# Fitting a minibinder to a bacterial NFACT domain

The binder covers a surface built from a helix, neighbouring strands and loops, and the C-terminal tail of the target, a bacterial NFACT RNA binding domain-containing protein. This surface mixes aromatic and aliphatic side chains with serines and charged residues. All structures and binding effects described here come from computation, and none is a laboratory measurement.

Target sequence: MARRFVSPDGFTVLVGRSAADNDLLTLKLGEPRDAWLHVAAGSGSHVVVRNPEGLERLPRDTLRFAAALAVSYSKARRGGSVTVHVATCADVSKPRGLPPGKVQLRRFSSVQVSPSRED

Starting binder sequence: MKKYKILFVEIDLFGEENPFLPVQVPKDTKLKEITDEEIEKALNKYGYDIEKYEKSKKLKGKHKIKPDAEI

Each mutant is made from, and compared with, the best design so far, called the current lead. Mutations are always in the binder.

## 1. Leu21Ala

This mutant is predicted to bind far more weakly. Leu21, on the binder's second strand, only grazes target Phe5, and with alanine there is no reliable model of the complex. So light a contact hardly explains the loss; leucine may also support the binder's fold.

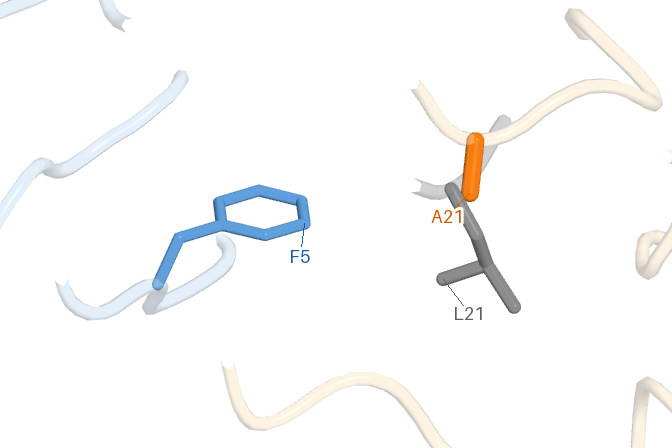
Leu21Ala beside target Phe5, with the old side chain gray, the new one orange and target residues blue. In every panel, a dashed line is a polar contact in that particular model; some don't hold up in repeat predictions, and the text doesn't count them.

## 2. Phe20Asn and Ile71Gln

The double mutant is expected to be a much weaker binder, and it finds no dependable placement on the target. In the lead, Phe20 on the second strand rests against target Ser72, Tyr73 and Arg77, while Ile71 on the third covers target Arg64 and Phe65. Both mutations replace hydrophobic surface with polar amides, so either could be responsible.

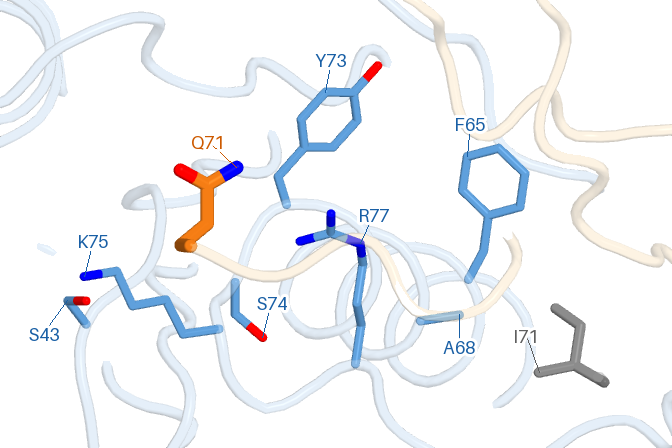
Ile71Gln overlaid on the earlier pose, with target residues including Phe65, Ala68 and Tyr73.

## 3. Glu70Asp

Shortening this third-strand side chain gives a mutant predicted to bind more weakly. Glu70 lies against target Ser116 and hydrogen-bonds to it through its own backbone. With aspartate the binder shifts, and position 70 merely brushes target Arg64. The charge is unchanged, so side-chain length or backbone preference probably matters. A new salt bridge from binder Glu10 to target Arg78 does not compensate.

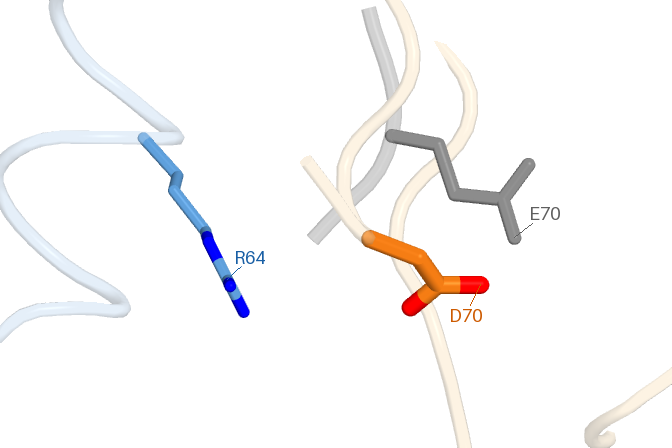
Glu70Asp and target Arg64, with the old binder overlaid on the new pose.

## 4. Ala69Trp

Predicted binding is about the same, and the lead keeps alanine. On the third strand, Ala69 touches target Ala68 and makes a backbone hydrogen bond to target Ser116. Tryptophan instead spreads across target Val71, Ser72, Arg77 and Val113 through Pro115, while binder Asp68 picks up a backbone bond to Ser116. A broader contact is not automatically a better one.

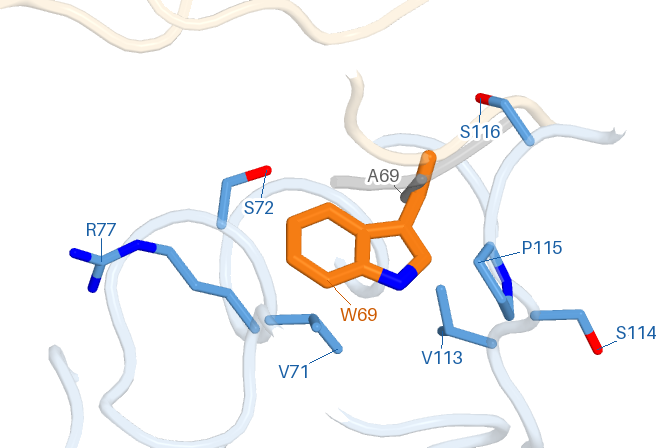
Ala69Trp among target Val71, Ser72, Arg77 and Val113 through Ser116.

## 5. Leu7Ser and Glu17Arg

Together these mutations yield what is expected to be a far weaker binder, with no trustworthy bound structure. Leu7, on the first strand, scarcely reaches target Ser116, while loop residue Glu17 forms a salt bridge with target Arg3. Arginine could turn that attraction into repulsion, and serine could loosen the binder's core, but their effects cannot be separated.

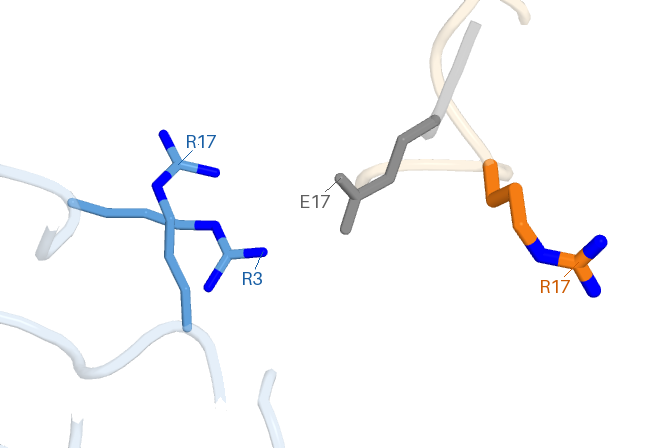
Glu17Arg overlaid on the earlier pose, with target Arg3 and Arg17.

## 6. Phe8Tyr

With one added hydroxyl, the binder is predicted to bind much more weakly. Phe8 extends from the first strand onto Phe65, Ala68 and Leu69 of the target helix, and the tyrosine mutant has no convincing docked position. This nonpolar patch probably offers a hydroxyl neither room nor a hydrogen-bond partner.

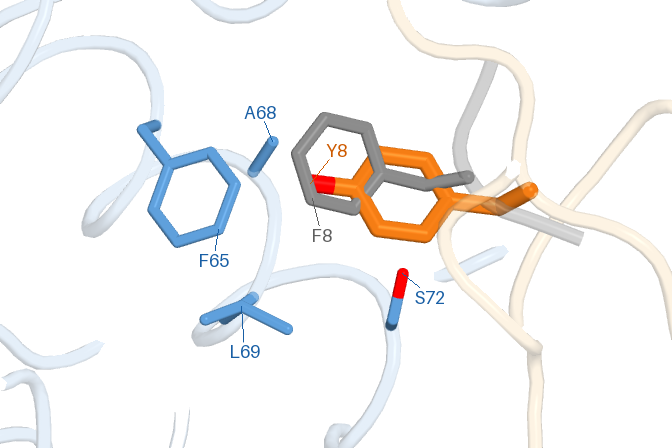
Phe8Tyr overlaid on the earlier pose, with target Phe65, Ala68, Leu69 and Ser72.

## 7. Pro67Arg

This mutant is predicted to bind more tightly and becomes the current lead. Proline and arginine both lie against target Ser116, so the contacts leave the gain unexplained. Removing proline's ring may let this binder loop settle more comfortably beside the target's tail.

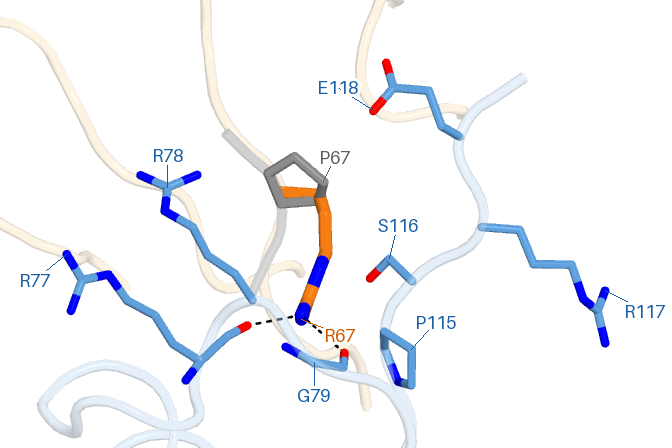
Pro67Arg near target Arg77, Arg78 and Pro115 through Glu118.

## 8. Asp68Lys

Reversing this charge leaves predicted binding essentially unchanged, so the lead stands. Loop residue Asp68 touches and hydrogen-bonds to target Ser72, whereas lysine only skims target Pro115 and Ser116. Binder Phe20 also loses contact with target Arg77, and binder Lys2 comes near the like-charged target Arg64, without an evident net cost.

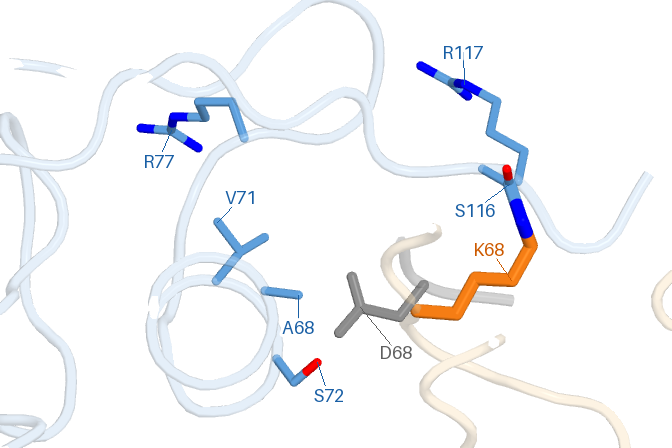
Asp68Lys near target Val71, Ser72, Arg77 and Ser116.

## 9. Arg67Ala and Asp68Lys

The pair is expected to make a stronger binder, and both mutations enter the current lead. Ala67 only lightly touches target Arg78 and Ser116. Lys68 gives up aspartate's hydrogen bond to target Ser72 but still lies against it, and bonds to the backbone of target Ser74 and Ala76. Backbone carbonyls are natural partners for lysine's amino group. Binder Glu70 gains a backbone bond with target Ser114, and binder Tyr48 a hydrogen bond to target Arg3.

This design differs from mutant 8 only at position 67, suggesting that a small neighbour lets Lys68 find its partners. Arg67Ala is not tested with aspartate retained.

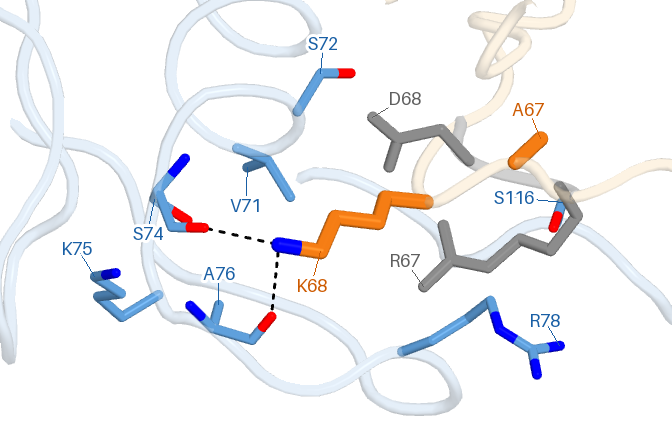
Arg67Ala and Asp68Lys with target Ser72, Ser74, Ala76, Arg78 and Ser116.

## 10. Tyr46Glu

Here the binder is predicted to bind far more weakly. From the binder's helix, Tyr46 rests on target Phe5 and hydrogen-bonds to the backbone of target Val6. Glutamate still reaches Phe5 but loses the bond, and binder Leu21 loses its packing on Phe5. A carboxylate is probably a poor substitute for a ring that both covers nonpolar surface and carries a hydrogen-bond donor.

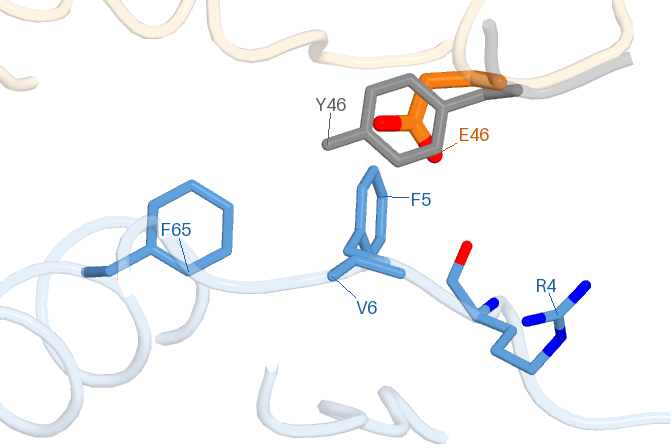
Tyr46Glu beside target Arg4, Phe5, Val6 and Phe65.

## 11. Ala69Ile

The isoleucine mutant is expected to be a weaker binder. It keeps alanine's contact with target Ala68 and adds target Val71 and Val113, but neighbouring Lys68 loses its hold on target Ser72, Ser74 and Ala76. That loss seems to outweigh the extra packing and a regained salt bridge from binder Lys2 to target Asp61.

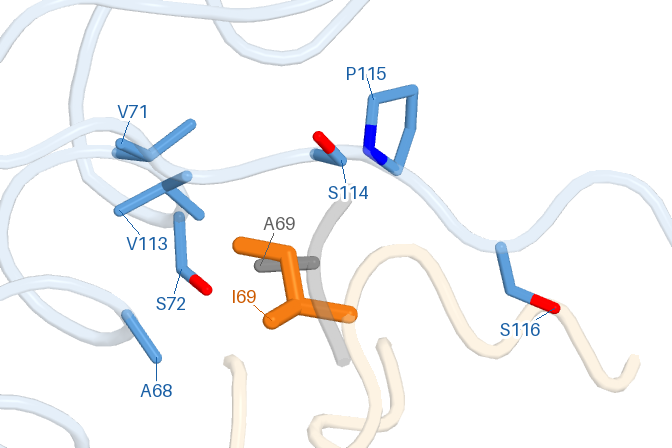
Ala69Ile near target Ala68, Val71, Ser72 and Val113.

## 12. Ala69Leu

Leucine, too, gives a design predicted to bind more weakly than the lead. It reaches the same target residues as isoleucine, and binder Lys68 loses its contacts with target Ser72 and Ser74. Bulk itself is not forbidden, since tryptophan is neutral in mutant 4, but that design lacks Lys68. The likely cost is disturbing the lysine next door.

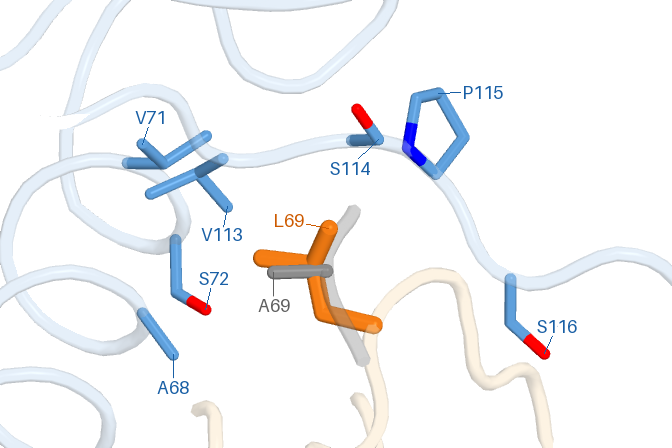
Ala69Leu near target Ala68, Val71, Ser72 and Val113.

## 13. Ala67Glu

A weaker binder is expected from this loop mutation. Where alanine barely meets target Arg78 and Ser116, glutamate hydrogen-bonds to both and packs against Ser116, while binder Tyr48 loses its bond to target Arg3. These contacts do not clearly account for the result. With Lys68 present, alanine fares better here than either long, charged residue tried.

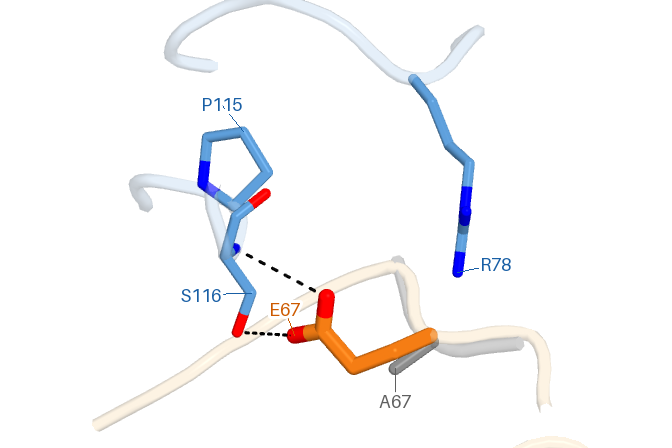
Ala67Glu with target Arg78, Pro115 and Ser116.

## 14. Phe20Leu

Swapping the ring for leucine, the mutant is predicted to bind more weakly. Leucine still touches target Ser72 and Tyr73, but the hydrogen bond from position 20's backbone to Tyr73 disappears. Binder Leu21 slips off target Phe5, and binder Lys68 releases target Ser74. The flat aromatic ring may seat this strand better than an aliphatic chain can.

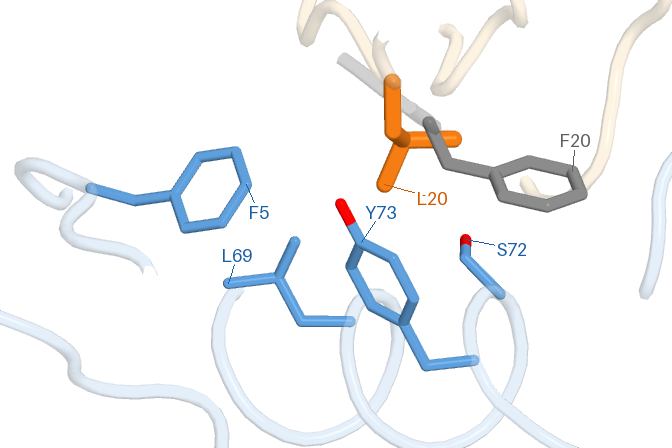
Phe20Leu near target Phe5, Leu69, Ser72 and Tyr73.

## 15. Leu7Ile

This conservative mutation gives a design predicted to bind more tightly, and it becomes the current lead. Both side chains only graze target Ser116, and binder Tyr48 even loses its bond to target Arg3, so the interface offers no explanation. Beta-branched isoleucine favors strands and may steady the one carrying Phe8.

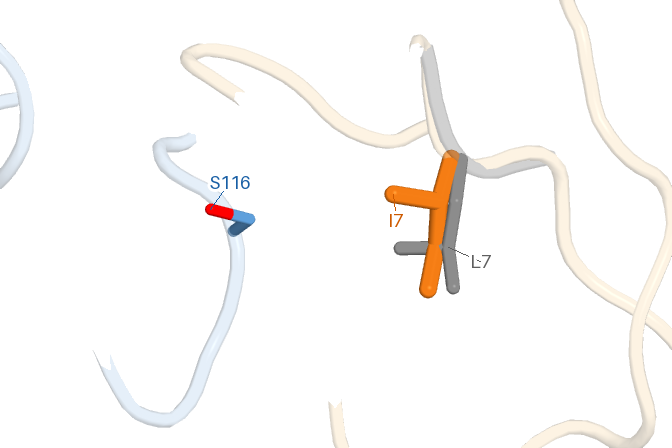
Leu7Ile beside target Ser116.

## 16. Phe8Gln

With glutamine, the design is expected to be a weaker binder, and the lead keeps Phe8. The new side chain still touches target Ala68 and Leu69 but no longer packs on target Phe65. Along with the tyrosine result, this suggests that the patch prefers a wholly nonpolar ring.

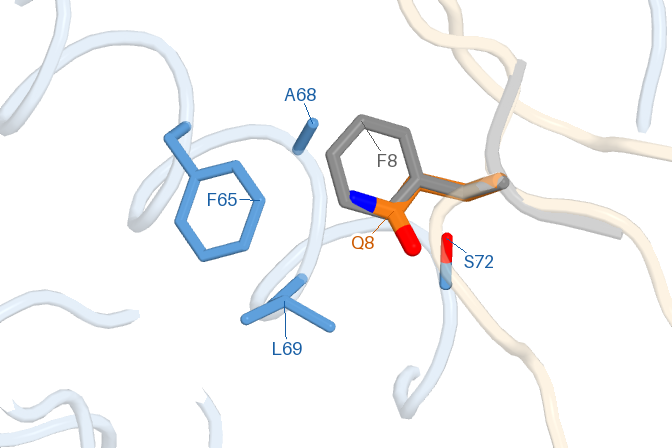
Phe8Gln against target Phe65, Ala68, Leu69 and Ser72.

## The final design

The best design overall is mutant 15, which carries Leu7Ile, Pro67Ala and Asp68Lys relative to the start. It is predicted to bind far more tightly than the starting binder, and its interface is modelled with confidence.

Final binder sequence: MKKYKIIFVEIDLFGEENPFLPVQVPKDTKLKEITDEEIEKALNKYGYDIEKYEKSKKLKGKHKIKAKAEI

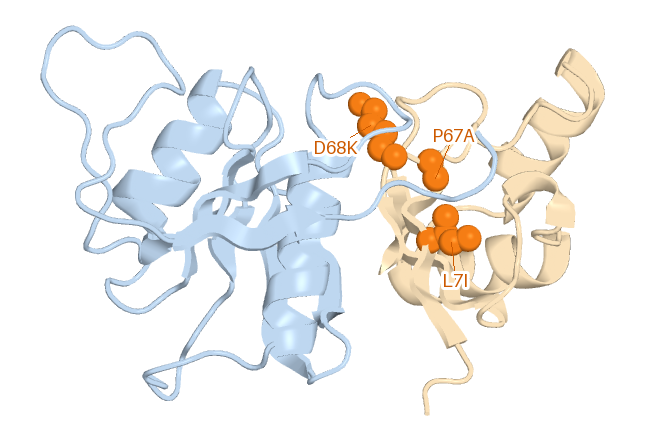
The whole final complex, with the target pale blue, the binder pale orange and side chains that differ from the start as orange spheres.

## What this target wants from a binder

The predictions favor hydrophobic cover over the target's helix and nearby Phe5. That means binder Phe8 on target Phe65, Ala68 and Leu69, binder Phe20 against target Ser72 and Tyr73, and binder Leu21 and Tyr46 at target Phe5, with the tyrosine also bonding to target Val6. Binder Ile6, Pro22 and Ile71 add packing on target Phe65, and Lys2 and Glu17 form salt bridges with target Asp61 and Arg3, though none of these is tested alone.

Beside the target's loop and tail, the predictions favor binder Lys68, flanked by alanines and reaching the backbone of target Ser74 and Ala76. They also favor glutamate at binder position 70, running along the tail, and isoleucine at 7.

They disfavor polar groups at binder position 8, leucine at 20, alanine at 21, an acid at 46 and a shorter acid at 70. Once Lys68 is in place, they also argue against long charged residues at 67 and branched aliphatic ones at 69, even when these add contacts.